# Reshaping a minibinder for an HxlR-type helix-turn-helix protein

The starting design was a 63-residue minibinder that laid two helices against its target, an HTH hxlR-type domain-containing protein. All structures and binding effects described here were predicted by computation, and none was measured.

Target: MRGSREKSCYVEFEGTQVCIDPFLPGLRVLGLKYSAQILILLGKDIGIRNFNEISRDIPEAGRVLLASRLRDLEKQGLIERRAEGGHIQYSLTEKGRLVREALIRLIMVL

Starting design: MSRAEILDALEEALEELIEILKEAEAEAESEGGSESDRRDFEKDIEEAERLLELLRRRRREES

Backbone model:
């Protein structure tokens, strides 16, 4: 990824030129089915859920697709998976909380 | 990405998917989950494991 006018990945943001190419993999994941729903869900209440709790809150998602999406979000550093007392729990990372906040604001203007 | 890198990534993705499903199966059992849920998890895991073995076999034949 290189900043040039002919390859133009750059946008102006707060007076600075920023190349968006490094951000596209994460943006692509956010566009996948259930990504936003999972991030919004994991920011509610106590903010920790195991796989089956997430599955119950998104019953239309099949187990394989949900597992794949959780892996995608973890790979992007948006959620983390932790073993607490022998139980696997999912929660937002700091980056995930920031993305969730931005997603909510985006949704409110759609 | 090279073909080998793509196949490595796919194999890793399948392994991680299987791990997540097995963890969820164990959690469901500890929570008193139904026998129907157990069978559904087992079917999904078995299918994923079959795909992983197919991928590994294909890679061995090409090496």
């Amino acid at each position: 990824m290189r900043g040039s006018r002919e390859k133009s990945c750059y946008v102006e943001f707060e007076g600075t030129q920023v190349c968006i190419d490094p951000f596209l993999p994460g943006l692509r994941v956010l566009g996948l089915k259930y990504s936003a729903q999972i991030l919004i869900l994991l920011g509610k209440d106590i903010g920790i859920r195991n796989f089956n709790e997430i599955s119950r809150d998104i019953p239309e998602a099949g187990r394989v697709l949900l597992a794949s999406r959780l892996r995608d979000l973890e790979k992007q550093g948006l959620i983390e998976r932790r073993a607490e007392g022998g139980h696997i729990q999912y929660s937002l990372t700091e980056k995930g909380r920031l993305v969730r906040e931005a997603l909510i604001r985006l949704i409110m203007v759609l | 990405m090279s073909r080998a890198e793509i196949l490595d990534a796919l194999e890793e993705a399948l392994e991680e998917l299987i791990e997540i499903l097995k963890e969820a199966e164990a959690e469901a059992e500890s929570e008193g989950g139904s026998e129907s849920d157990r069978r559904d998890f087992e079917k999904d895991i078995e299918e994923a494991e079959r795909l992983l073995e197919l991928l590994r076999r294909r890679r061995r034949e090409e090496s």

The binder's L17, I20, L21 and A24 in helix 1, with F41 in helix 2, covered a hydrophobic patch around target F51 and A67. Around this core, acidic binder residues formed salt bridges with target R63, R71, K75 and R81. Each mutant was made from and compared with the reference, the best design so far.

## L to I at position 17

Binder L17 rested on target A67. Its isomer isoleucine ranked higher and entered the reference. I17 also reached target S68, suggesting that branching nearer the backbone suited this surface in the starting context.

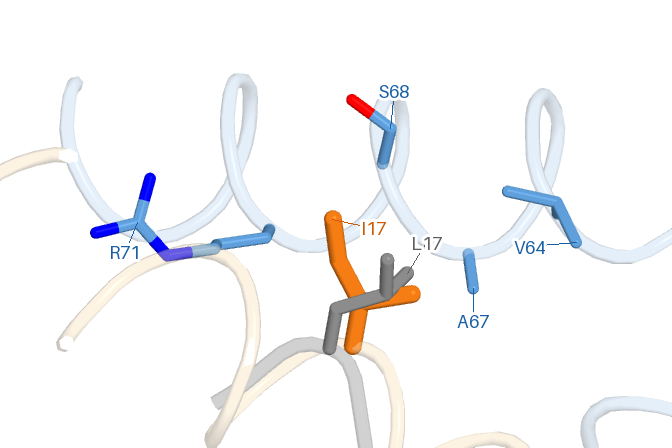
L to I at position 17, with the old side chain gray, the new one orange, and target V64, A67, S68 and R71 blue. These views use one predicted model apiece and draw its polar contacts as dashes; the description keeps to bonds found in a majority of the models.

## E to D at position 16, S to R at 30

In helix 1, E16 formed a salt bridge with target R71, while S30 grazed target H87. The mutant outperformed the reference in silico and replaced it. D16 kept the bridge, and R30 lay against H87 and hydrogen-bonded to the target's G86 backbone. That reach may have offset binder E27's lost bond to the target's I88 backbone, though neither substitution was tested alone.

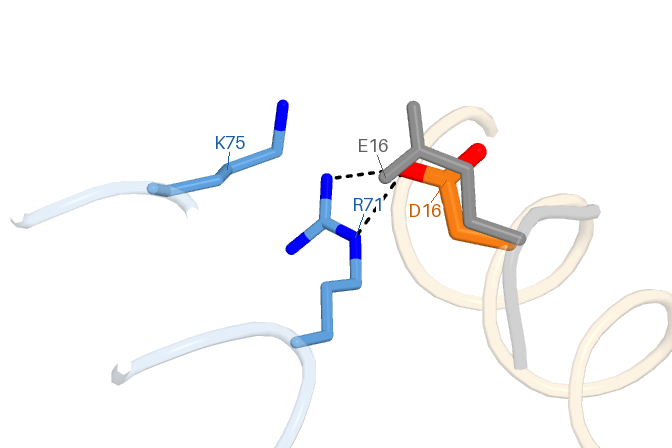
E to D at position 16, beside target R71 and K75.

## A to E at position 9, A to K at 13, D to I at 37, E to R at 47

Binder A9 brushed target R71, A13 packed against it, D37 paired with target R63, and E47 had no lasting contact. Together the substitutions were predicted to improve binding, and all were kept. K13 gained a salt bridge to target D72 and a hydrogen bond to S68, plausibly outweighing its closeness to positive R69 and the bridge lost at position 37.

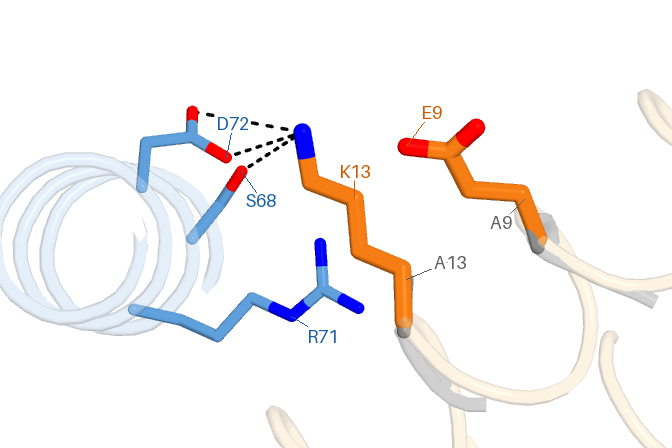
A to K at position 13 and A to E at 9, with target S68, R71 and D72.

## F to D at position 41, E to R at 46

In helix 2, F41 lay against target F51 and R63, while E46 had no steady partner. This mutant ranked far lower and was dropped. D41 formed a salt bridge with R63, but a charge beside F51 was probably a poor exchange for aromatic packing.

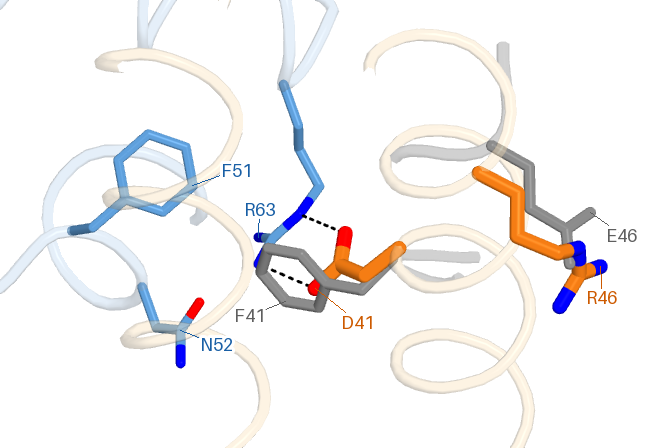
F to D at position 41 and E to R at 46, with target F51, N52 and R63.

## E to K at position 25, A to L at 48, R to K at 59

Binder E25, A48 and R59 all lacked steady target contacts. By the model, the mutant was more likely to bind, and it became the reference. L48 reached target V64 while both lysines stayed free, so added hydrophobic coverage was a likely, though unisolated, cause.

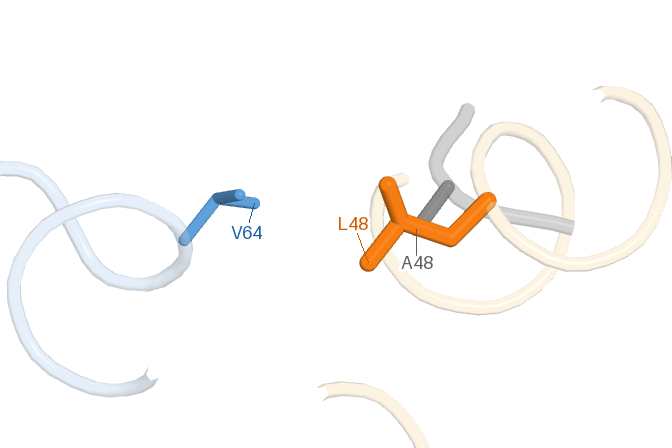
A to L at position 48, beside target V64.

## D to A at position 8, E to D at 23

Binder D8 had no steady partner, whereas E23 paired with target R81 and leaned on I88. The mutant ranked about level, leaving the reference unchanged. D23 preserved both interactions, so a shorter acid apparently sufficed.

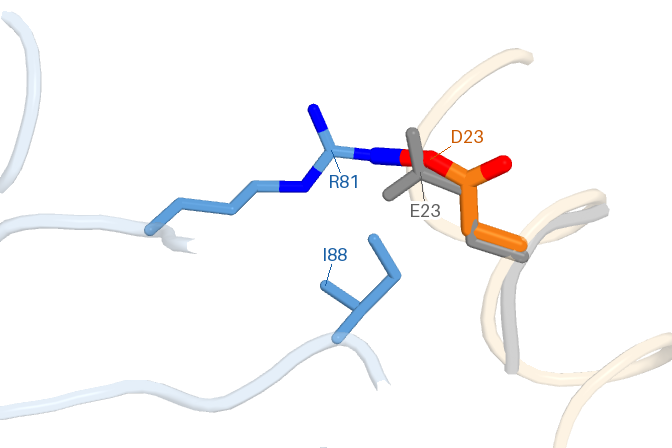
E to D at position 23, with target R81 and I88.

## E to D at position 12, D to E at 40, L to K at 48

Binder E12 and D40 bridged to target K75 and R63 respectively, and L48 covered target V64. The mutant underperformed in silico and was set aside. E40 kept its bridge, but the shorter D12 lost K75, and K48 put a charge beside nonpolar V64. Either could have contributed.

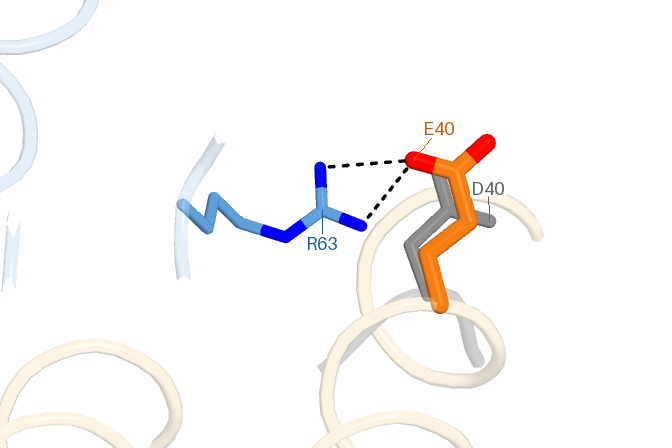
D to E at position 40, beside target R63.

## E to D at position 23

Binder E23, which contacted target R81 and I88, was now shortened on its own. Predicted binding was essentially unchanged, and E23 stayed. Aspartate again held the same partners, showing tolerance for either length.

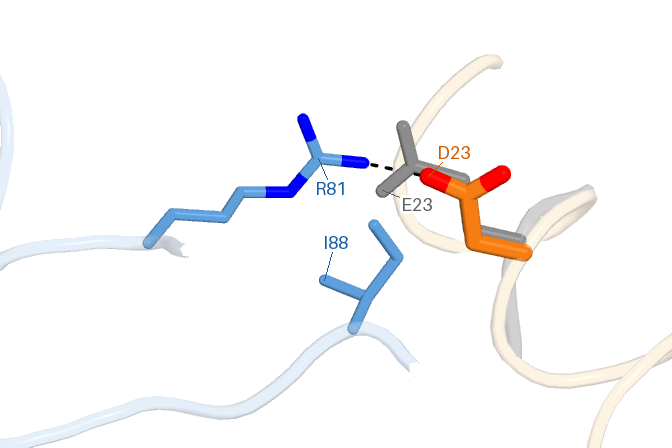
E to D at position 23 alone, with target R81 and I88.

## E to Q at position 23, E to F at 31, D to G at 44, L to Y at 48

Binder E23 engaged target R81 and I88, E31 hydrogen-bonded to target N50, D44 bridged to target R63, and both D44 and L48 touched target V64. The mutant ranked far lower and was discarded. It could not be placed reliably on the target, so its contacts offered no explanation. Removing acids and putting flexible glycine in a helix were both plausible costs.

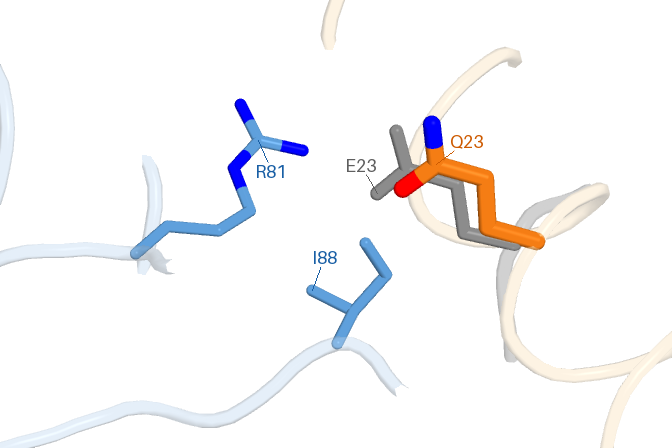
E to Q at position 23, with target R81 and I88.

## K to A at position 13, I to Q at 17

Binder K13 paired with target D72, and I17 sat on target A67 and S68. The substitutions were predicted to impair binding and were not kept. A13 lost the salt bridge. Q17 hydrogen-bonded to the target's V64 backbone, perhaps too little return for drawing a polar amide out of water.

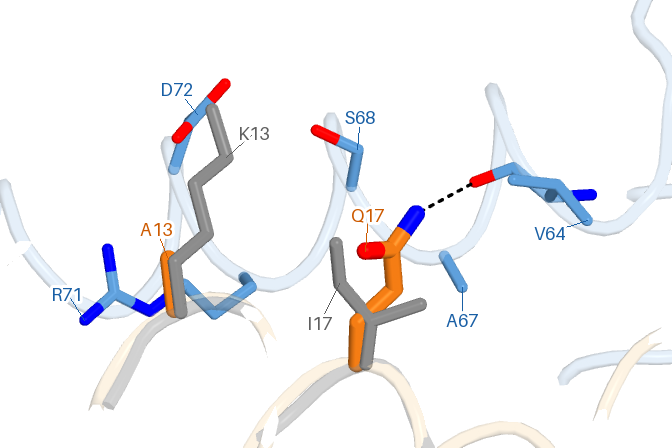
I to Q at position 17 and K to A at 13, with target V64, A67, S68, R71 and D72.

## E to K at position 19, R to M at 30

In the reference, E19 bridged to target R81 and R30 bonded to the target's G86 backbone. The ranking hardly moved, and the reference stood. K19 faced R81 with a like charge, while M30 settled on target H87. Both original interactions seemed dispensable, unless the new packing masked a loss.

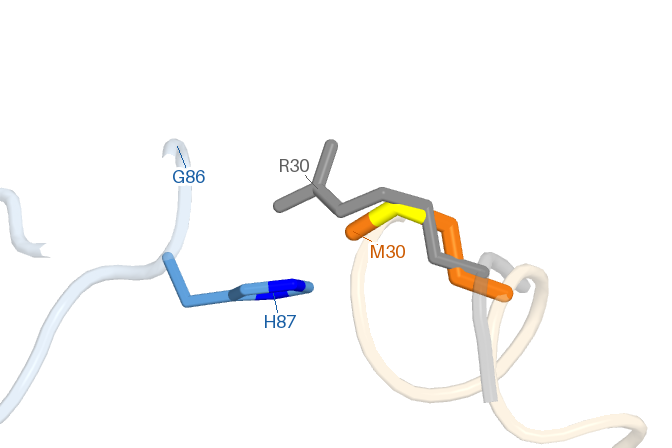
R to M at position 30, with target G86 and H87.

## D to A at position 8, E to Q at 19, E to R at 46

Of these binder residues, only E19 had a steady partner, target R81. The mutant performed comparably in silico and was not adopted. Q19 let go of R81, again suggesting that this bridge contributed little.

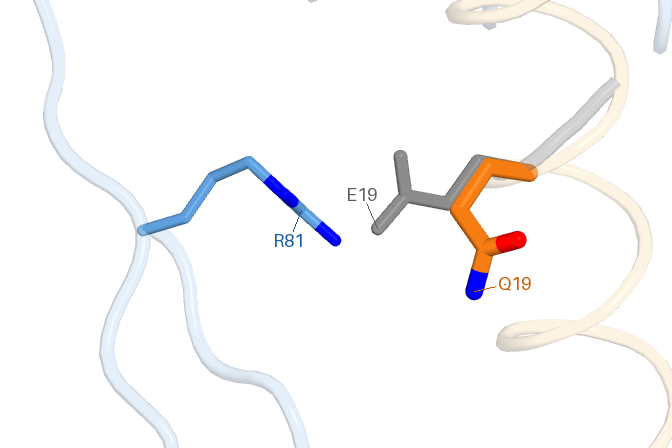
E to Q at position 19, with target R81.

## I to V at position 20, E to V at 27, R to L at 30

Binder I20 nestled among target F51, A67 and R71, while E27 and R30 met the target's H87 and G86. By the model, this mutant was far less likely to bind, and it was rejected. V20 no longer reached R71, L30 lost the backbone bond, and binder I17 slipped off A67. A loosened core was a plausible cause, although the substitutions were not separated.

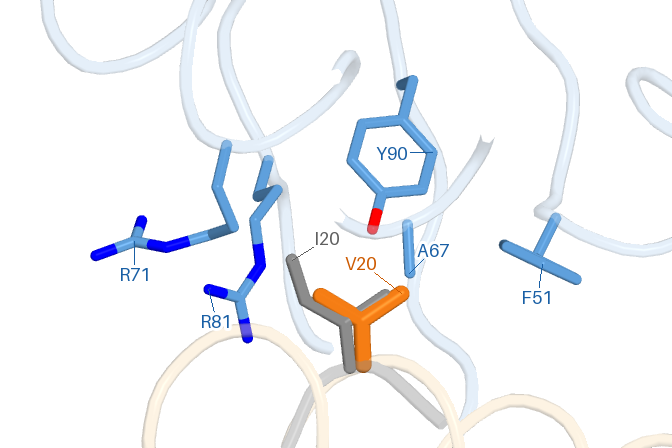
I to V at position 20, with target F51, A67, R71, R81 and Y90.

## I to S at position 17, R to Q at 30

Binder I17 covered target A67 and S68, and R30 bonded to target G86. The mutant ranked lower, so the reference remained. Q30 found a hydrogen bond to target H87, but small, polar S17 only skimmed the surface. Since position 30 had tolerated methionine, lost packing at 17 seemed the likelier cost.

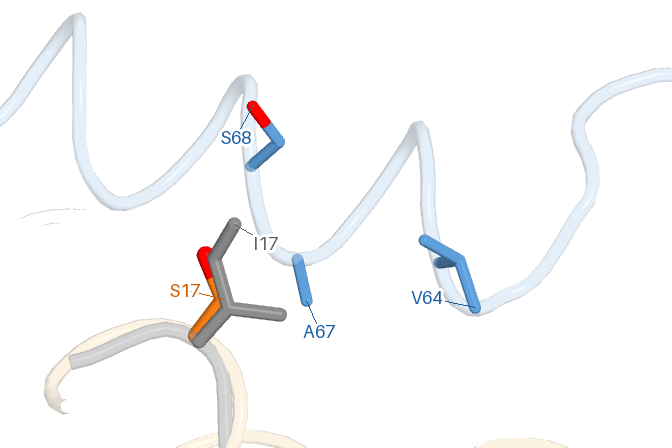
I to S at position 17, with target V64, A67 and S68.

## I to L at position 17

Binder I17, on target A67 and S68, reverted to leucine. The two designs ranked about equally, and I17 was retained. L17 added contact with target R71, while binder K13 lost its bridge to target D72. Isoleucine's earlier advantage apparently depended on its neighbors.

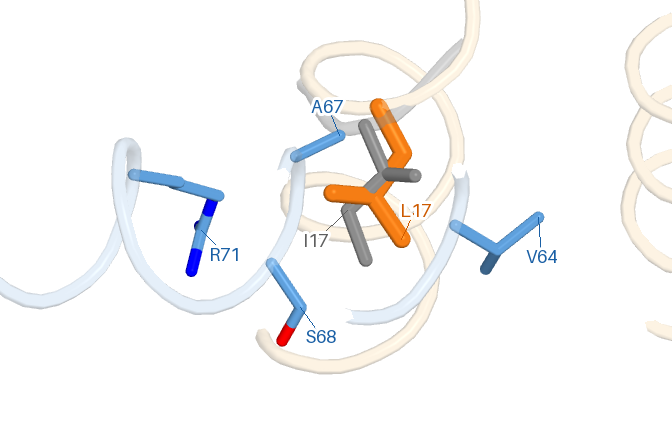
I to L at position 17, with target V64, A67, S68 and R71.

## A to S at position 24, D to Y at 40

Binder A24 touched target F51 and made a backbone hydrogen bond to N52, while D40 paired with target R63. The mutant underperformed in silico and was dropped. Both new residues still packed, but the hydrogen bond and salt bridge disappeared, and either loss might have mattered.

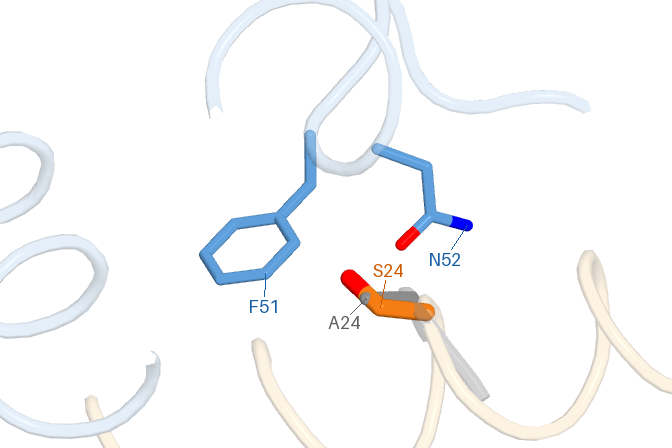
A to S at position 24, with target F51 and N52.

## K to F at position 13, D to E at 16, E to S at 19

Binder K13, D16 and E19 bridged to target D72, R71 and R81 respectively. The combination was predicted to impair binding severely and was not kept. E16 held its bridge, S19 scarcely reached R81, and F13 packed against target S68 and R71 without engaging D72. Given the tolerance at 19, position 13 was a likelier culprit, though the contacts did not explain so large a drop.

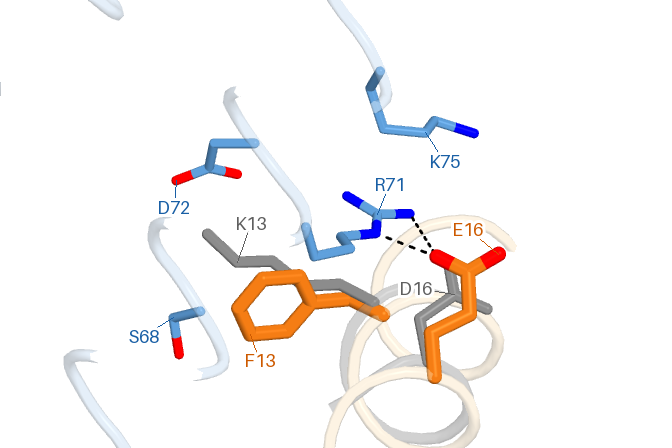
K to F at position 13 and D to E at 16, with target S68, R71, D72 and K75.

## D to N at position 44, L to Y at 48

Binder D44 and L48 both touched target V64, and D44 also paired with target R63. The mutant ranked lower and was set aside. Both replacements still met V64, but neutral N44 lost the salt bridge. The missing charge or tyrosine's bulk could have been responsible.

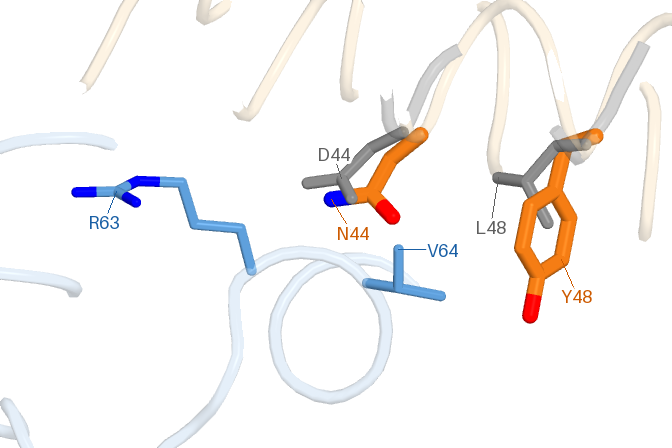
D to N at position 44 and L to Y at 48, with target R63 and V64.

## The final design and what the target wants

The best design was the reference established by the fifth mutant, and it ranked far higher than the start. It carried E9, K13, D16, I17, K25, R30, I37, R47, L48 and K59.

Final design: MSRAEILDELEEKLEDIIEILKEAKAEAEREGGSESIRRDFEKDIERLERLLELLRRRKREES

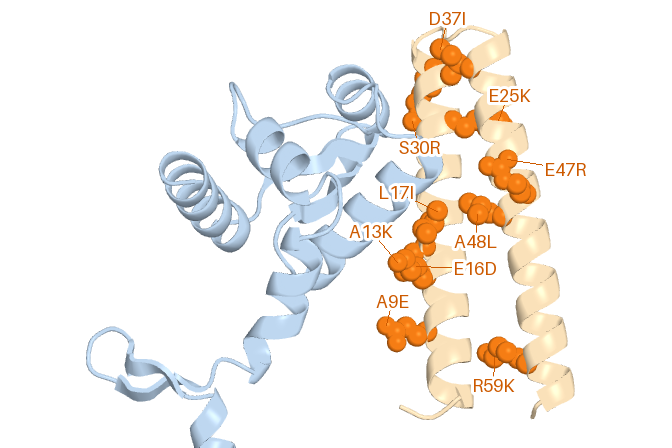
The final complex, with the target pale blue, the binder pale orange, and side chains that differ from the start as orange spheres.

The predictions favor a hydrophobic binder core over target F51 and A67: isoleucine or leucine at 17, with I20, A24, F41 and the unvaried L21, extended by L48 onto target V64. Around it, they favor lysine at 13 for target D72, glutamate at 12 for target K75, aspartate at 16 for target R71, either acid at 23 for target R81, and acids at 40 and 44 for target R63. Binder positions 8, 19 and 30 appeared more forgiving.

The predictions disfavor smaller or polar core residues, removal of the positive charge at 13, and neutral residues at 40 or 44. Most of these preferences were inferred from grouped substitutions, so the overall pattern is firmer than any single assignment.